# Editing a minibinder against a DUF1804 family protein

The binder covers a mostly helical surface of its target, a DUF1804 family protein from Serratia fonticola, where hydrophobic side chains lie among charged ones. The binder itself has 87 residues in three helices. All structures and binding outcomes here come from computation rather than measurement.

Target sequence: TISAADRVDMLARLGDSFSKCIAAGKRVLPETSELAIALEVVKMLGDLIGRRFPKHLSAYLEMLDAMGEEVKKKYG

Starting binder: SALRRADRKATELRDRFDIVTSSEELLEMTKQLEEVVEVFYEDYSEVARRNGSVDVDQKLGILRGYLIVLTLLKAMLREQVKKERAA

This is the structural model for those sequences.
Amino acid sequence: TISAADRVDMLARLGDSFSKCIAAGKRVLPETSELAIALEVVKMLGDLIGRRFPKHLSAYLEMLDAMGEEVKKKYG
Amino acid sequence: SALRRADRKATELRDRFDIVTSSEELLEMTKQLEEVVEVFYEDYSEVARRNGSVDVDQKLGILRGYLIVLTLLKAMLREQVKKERAA
């Protein structure tokens, strides 16, 4: 019983929360400006591929999953 | 509904992100936001199965992007917490 309009509103609120989460990360982590740029670039590329190159989206997301694991090994 | 509960949690977290200064607290909050995004992802996956469209696929891409970024952020926060505990 959740309408399409409700889902749009909820997704917008989620986006707000996500943006504030990233901003909090920038405040808390010592070298956050380079990281924030890297995260933004990763997100922008995913959005671009999904819009203009949808047949490559699966491969891109697979590569990002692998990259996330490498980041976890290095930093986590 | 799971989606409505997730939406309320997202709103609660939104306000808390504005004031959090602890890496340990932010790590926990980031985990909670990841769980919220997973609920949204499952909801939109259900919609896509029924009515697949470019618009819904793009929203799934956005949500997956959030999950990847949050995974990276969690990894960095875990390392930061580890450094703080060692100091």

Each variant is made by editing the parent sequence, the best binder so far. Edits are discarded unless described as carried forward.

## Asp7→Gln + Thr21→Leu

What follows from removing a charge in helix 1 and making the next loop more hydrophobic? Predicted affinity falls sharply. Binder Asp7 originally touches target Met10 and forms a salt bridge with target Arg13, while binder Thr21 grazes target Val28. Neutral glutamine cannot keep that bridge, a possible cause, but the variant cannot be placed reliably on the target.

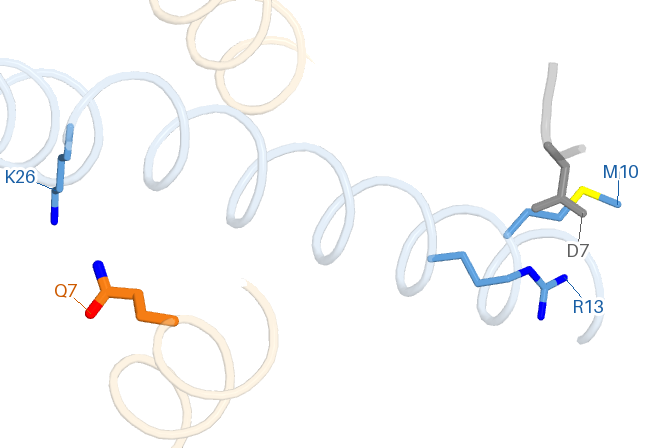
Asp7→Gln overlaid on the parent's pose near target Met10, Arg13 and Lys26, with the old side chain gray, the new orange and target residues blue. The close-ups each come from a single predicted structure, whose polar contacts are dashed; the text follows the consensus of the predictions, so the two can differ.

## Ala75→Tyr + Gln80→Met

Does more hydrophobic surface late in helix 3 matter? Predicted affinity stays about level. Binder Tyr75 rests against target Tyr75, which alanine only brushes, and binder Met80 adds target Val28 to the existing Leu29 contact. Extra contact need not improve a design.

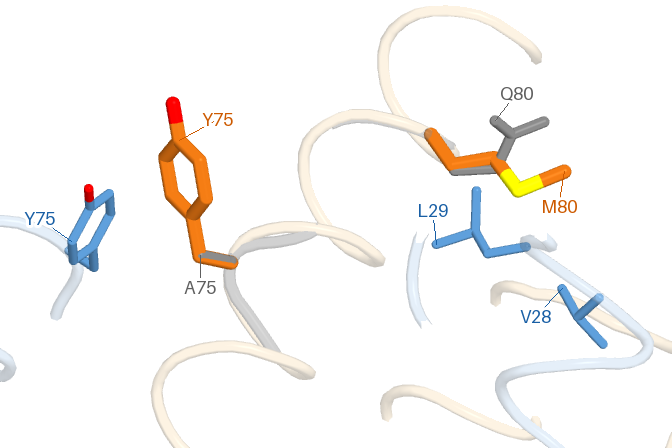
Ala75→Tyr and Gln80→Met near target Val28, Leu29 and Tyr75, with the old binder overlaid on the new pose.

## Leu33→Val + Glu79→Tyr

How does a shorter side chain in helix 2 fare alongside a new ring in helix 3? The variant is predicted to bind far worse, and has no dependable placement. In the parent sequence, Leu33 meets target Ser17 and Cys21, while Glu79 has no stable partner. Valine may fall short of that patch, though either edit could be responsible.

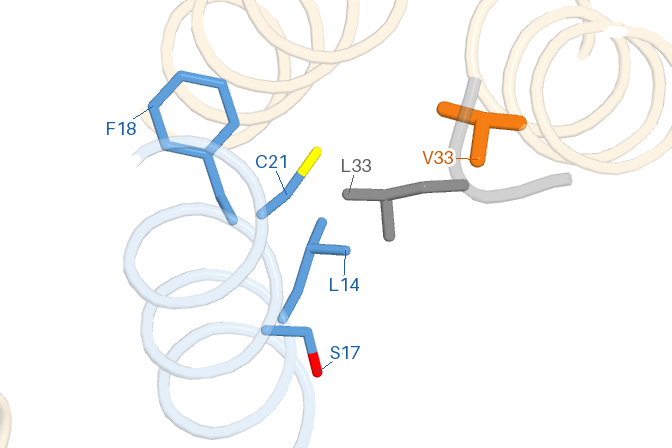
Leu33→Val overlaid on the parent's pose near target Leu14, Ser17, Phe18 and Cys21.

## Leu3→Gly + Leu72→Asn

What if helices 1 and 3 each lose a leucine? The pair is predicted to be harmless. Binder position 3 loosens its hold on target Ile2 and Met10, and position 72 trades packing against target Val71 for glancing contact with Leu39 and Gly68. Neither leucine seems essential in this parent sequence.

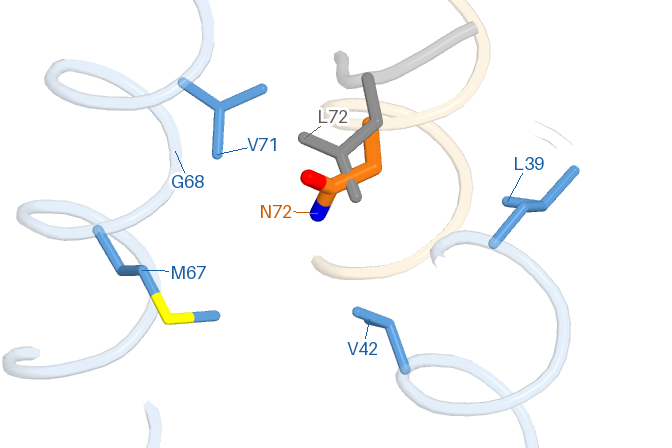
Leu72→Asn near target Leu39, Gly68 and Val71.

## Arg64→Tyr + Leu70→Phe

What do two aromatic rings do for helix 3? Affinity is expected to remain much the same. Unlike the arginine, binder Tyr64 engages target Leu64 and Asp65, hydrogen-bonding to the latter. Binder Phe70 keeps the leucine's partner, target Phe18. The contacts do not explain why the added bond brings no gain.

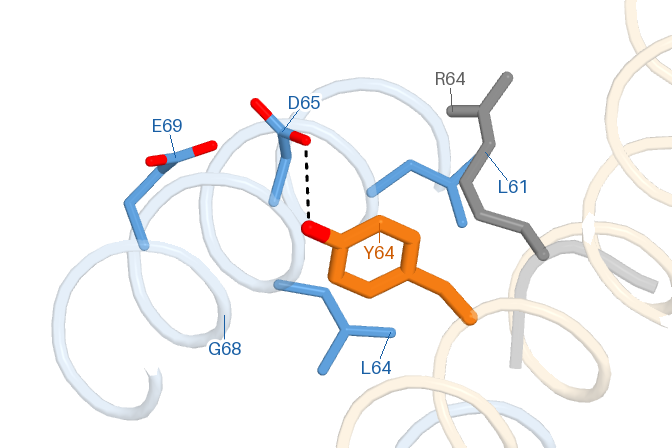
Arg64→Tyr near target Leu61, Leu64 and Asp65.

## Leu72→Val + Ala75→Thr

How does helix 3 take two side chains that branch near the backbone? Predicted binding hardly changes. Binder position 72 moves from target Val71 to Glu40 and Val41, suggesting a shifted pose, and binder Thr75 finds no lasting partner.

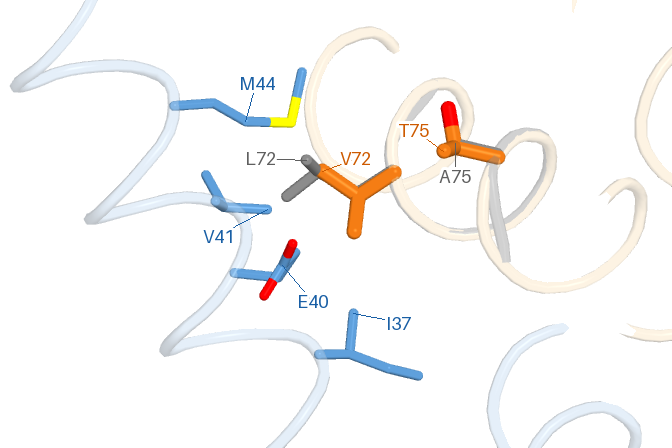
Leu72→Val and Ala75→Thr near target Glu40 and Val41, with the old binder overlaid on the new pose.

## Gln58→Leu + Arg64→Ser

What comes of replacing two long polar residues in helix 3? Predicted affinity rises greatly, and both edits are carried forward. Binder Gln58 only skims target Gly50, whereas Leu58 makes a hydrophobic contact with target Leu57, which binder Val54 now also reaches. Binder Ser64 sits against target Leu64 and hydrogen-bonds to target Asp65.

Tyrosine makes that bond too, without a predicted gain, so the new leucine or serine's small size may matter more. Neither edit is tested alone.

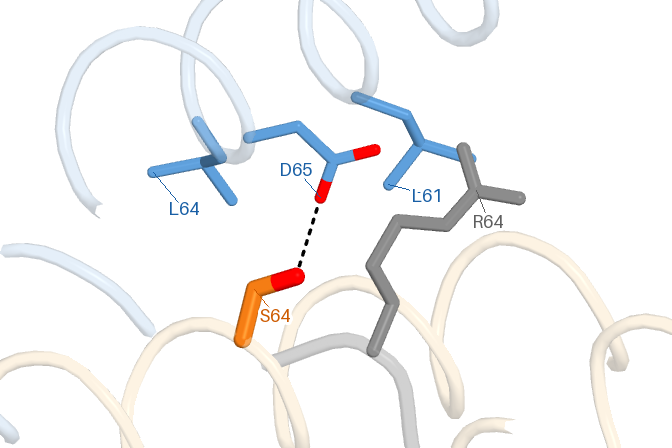
Arg64→Ser near target Leu61, Leu64 and Asp65.

## Asp7→Leu + Ser64→Gln

How do a nonpolar residue in helix 1 and a longer polar one in helix 3 perform? They are predicted to weaken binding greatly. Binder Leu7 touches target Met10 and Arg13 but cannot form the salt bridge. Binder Gln64 keeps target Leu64 but loses the bond to Asp65. Either missing polar link could account for the drop.

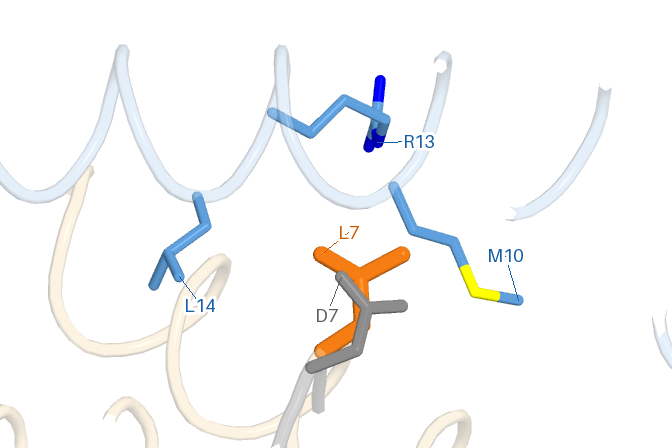
Asp7→Leu near target Met10, Arg13 and Leu14.

## Arg14→Leu + Asp57→Ser

What if helices 1 and 3 each give up a charge? This variant is predicted to bind worse. Binder Leu14 retains target Asp16, Ser17 and Lys20, but probably suits these polar neighbors less well than arginine. Binder Ser57 keeps target Leu57 and loses target Leu61, which may also contribute.

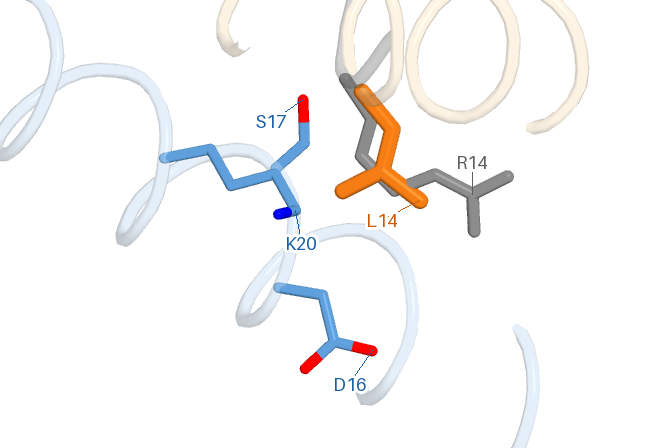
Arg14→Leu near target Asp16, Ser17 and Lys20.

## Val36→Gln + Tyr44→Met

How does helix 2 respond to two flexible side chains? Predicted affinity falls steeply, and no trustworthy pose emerges. In the parent sequence, Val36 brushes target Leu14 and Tyr44 hydrogen-bonds to the backbone of target Arg7. Methionine lacks tyrosine's hydroxyl and ring, and glutamine might disturb the binder's own packing.

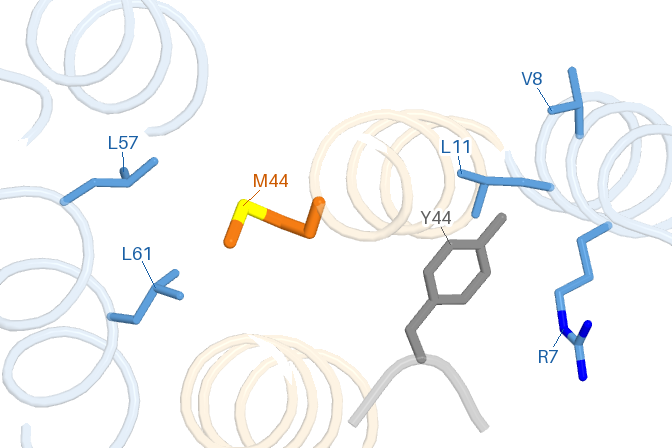
Tyr44→Met overlaid on the parent's pose near target Arg7, Val8 and Leu11.

## Asp18→Trp + Tyr66→Val

What happens when helix 1 gains a ring and helix 3 loses one? The combination is predicted to be very harmful. Binder Trp18 still touches target Lys20, but without aspartate's salt bridge. Binder Tyr66 spans target Leu14, Phe18 and Leu39, while the smaller valine reaches only Phe18. Both losses plausibly count.

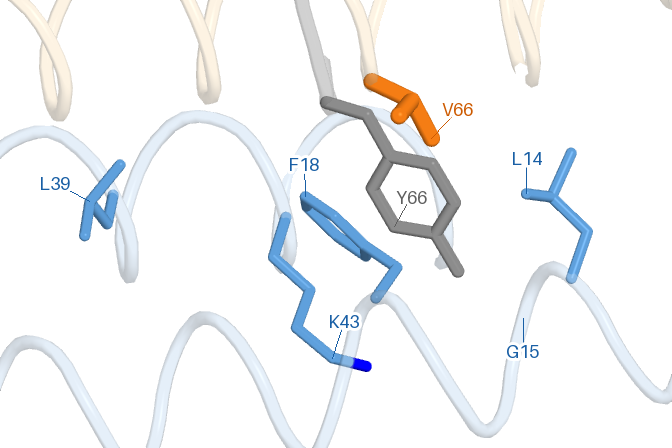
Tyr66→Val near target Leu14, Phe18 and Leu39.

## Val54→Thr + Tyr66→Phe

Does it matter where helix 3 carries a hydroxyl? These edits are expected to reduce affinity substantially. The more polar binder Thr54 loses valine's contact with target Leu57. Binder Phe66 keeps target Leu14 and Phe18 but exchanges Leu39 for Gly15. Similar shapes apparently do not guarantee the same packing.

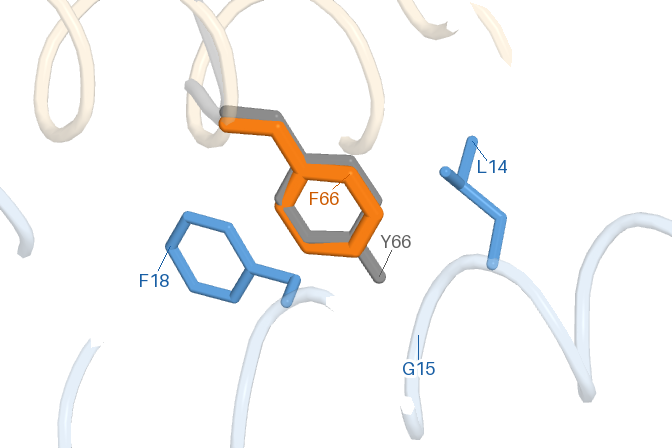
Tyr66→Phe near target Leu14, Gly15 and Phe18, with the old binder overlaid on the new pose.

## Leu70→Ile + Met76→Gln

What do altered branching and an added amide do in helix 3? The variant is predicted to bind much worse. Binder Ile70 still meets target Phe18. Binder Gln76 keeps target Thr32 but loses Glu31, and binder Val54 leaves target Leu57. These modest changes do not clearly explain so large an effect.

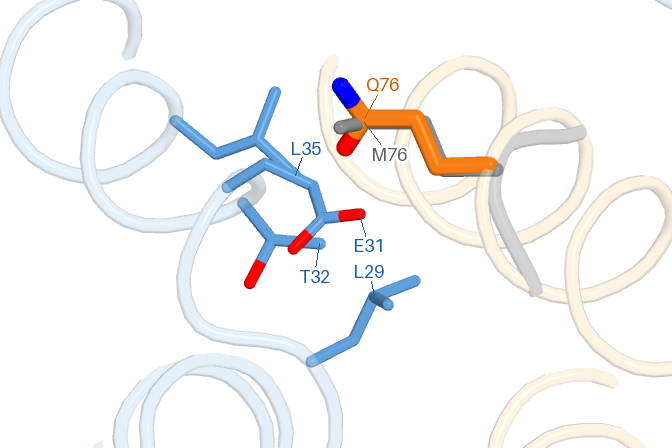
Met76→Gln near target Leu29, Glu31, Thr32 and Leu35.

## Tyr66→Lys + Leu72→Phe

How does helix 3 fare with a new charge and a ring farther along? Predicted affinity falls a long way. Binder Lys66 holds only target Phe18, losing Leu14 and Leu39. Binder position 72 keeps target Val71 and swaps Leu35 and Tyr75 for Leu39, Val42 and Met67. A charge in a hydrophobic patch is a likely cost, though the bulkier phenylalanine may share the blame.

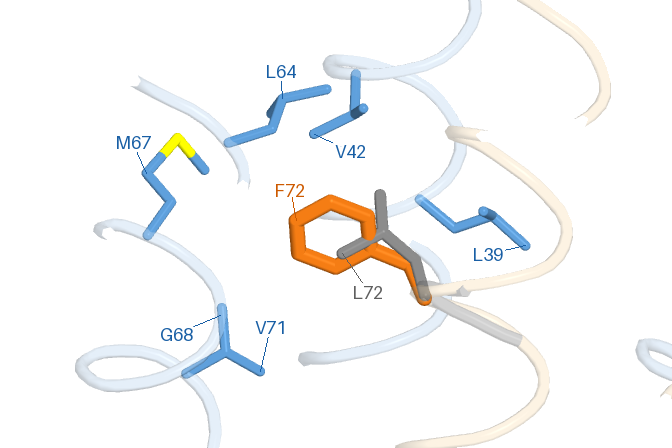
Leu72→Phe near target Leu39, Val42, Met67 and Val71, with the old binder overlaid on the new pose.

## Ile68→Leu + Gln80→Phe

What about reshaping the middle of helix 3 and adding a ring near its end? This is predicted to weaken binding markedly. Binder Leu68 keeps target Met67 and trades Gly68 for Val42, while binder Phe80 adds target Pro30 to Leu29. Elsewhere, binder Tyr41 loses its hydrogen bond to target Asp65 and binder Leu33 leaves target Phe18, so the cost may be spread across the interface.

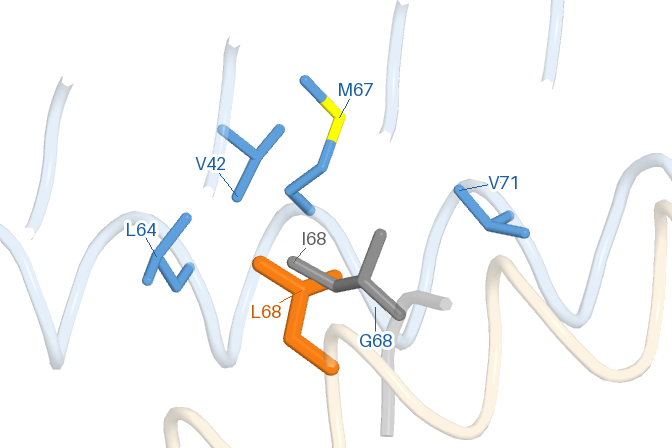
Ile68→Leu near target Val42, Met67 and Gly68.

## Leu3→Ile + Glu34→Arg

What results from a leucine isomer in helix 1 and a charge reversal in helix 2? The pair is expected to reduce affinity greatly. Binder Ile3 keeps target Ile2 but loses Met10, and binder Arg34 lacks glutamate's faint contact with target Lys72. Since glycine is tolerated at binder position 3 in the starting design, repulsion from that lysine is a plausible but untested explanation.

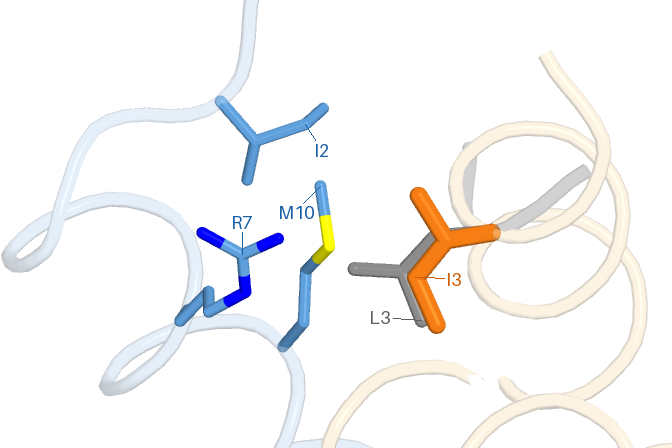
Leu3→Ile near target Ile2, Arg7 and Met10.

## Tyr44→Trp + Gly61→Ile

What does more hydrophobic bulk in helices 2 and 3 do? It is predicted to strengthen binding, and both edits are carried forward. Binder Trp44 gives up tyrosine's hydrogen bond to lie across target Arg7, Val8 and Leu11. Where glycine scarcely reaches the target, binder Ile61 nestles among target Leu57, Tyr60, Leu61 and Leu64. Both probably bury more nonpolar surface, though their shares cannot be separated.

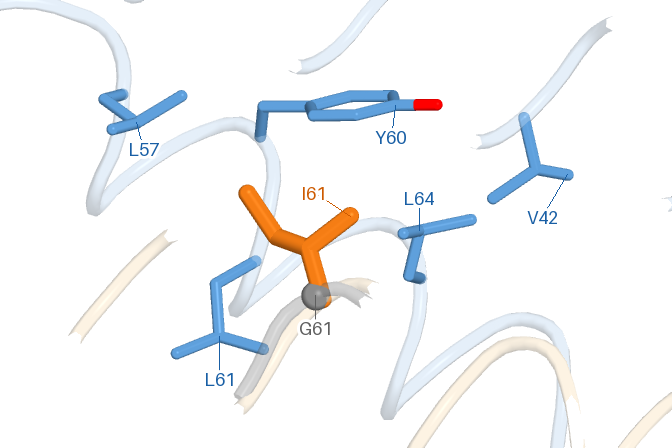
Gly61→Ile near target Leu57, Tyr60, Leu61 and Leu64.

## Ile61→Arg + Leu73→Gln

What if two hydrophobic positions in helix 3 turn polar? The edits are predicted to be highly harmful. Binder Arg61 retains only a slight touch on target Leu61. Binder position 73 exchanges packing against target Thr32 and Leu35 for a hydrogen bond to the backbone of target Cys21, which seems poor compensation for the lost hydrophobic contact.

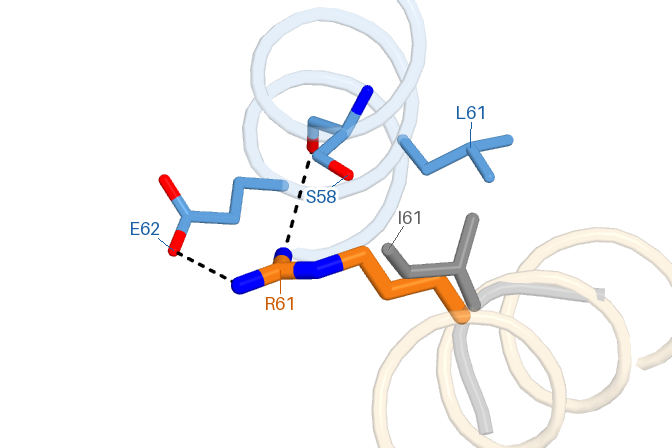
Ile61→Arg near target Ser58, Leu61 and Glu62, with the old binder overlaid on the new pose.

## Leu26→Ile + Leu77→Gln

How does replacing a leucine in each of helices 2 and 3 turn out? Predicted affinity falls heavily. Binder Leu26 lies against target Ala24 and Val28, and binder Leu77 grazes target Val28 and Leu29. Neither replacement keeps a consistent contact, suggesting that this end of the interface loosens.

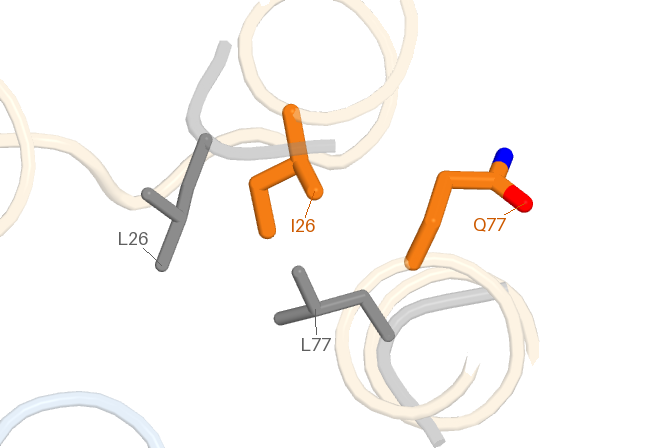
Leu26→Ile and Leu77→Gln, with the old binder overlaid on the new pose and no target residue close enough to draw.

## Gln58→Leu + Arg64→Ser + Tyr44→Trp + Gly61→Ile

The best design overall carries these four edits and is predicted to bind far better than the start, with a confidently modelled interface.

Final binder: SALRRADRKATELRDRFDIVTSSEELLEMTKQLEEVVEVFYEDWSEVARRNGSVDVDLKLIILSGYLIVLTLLKAMLREQVKKERAA

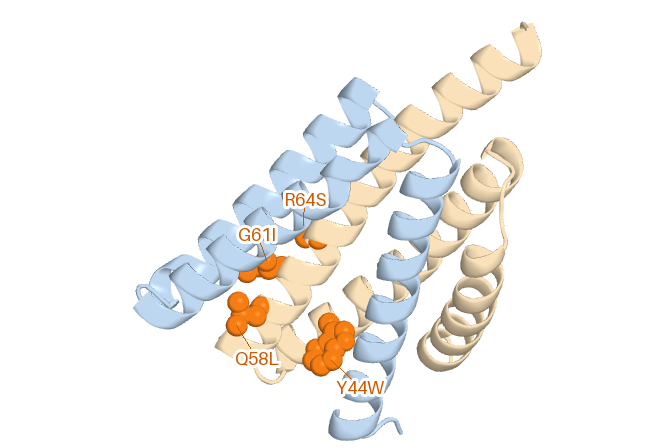
The whole final complex, with the target pale blue, the binder pale orange and side chains that differ from the start as orange spheres.

## What this target wants from a binder

The predictions favor hydrophobic side chains against the target's nonpolar patches. Binder Val54, Leu58 and Ile61 gather around target Leu57, and binder Trp44 covers target Val8 and Leu11. Binder Leu33, Tyr66 and Leu70 meet target Phe18, while binder Leu26 and Leu73 reach target Val28 and Leu35, respectively.

They also favor matched polar partners: binder Asp7 and Asp18 opposite target Arg13 and Lys20, binder Arg14 beside target Ser17, and a small hydrogen-bonding residue at binder position 64 facing target Asp65. Because the edits come in pairs, each single-position preference is an inference.

Extra bulk at binder positions 75 and 80 brings no predicted benefit. The predictions argue against removing those salt bridges, putting polar or charged groups into the hydrophobic patches, replacing binder Tyr66, or assuming that an exchange among leucine, isoleucine and valine is safe.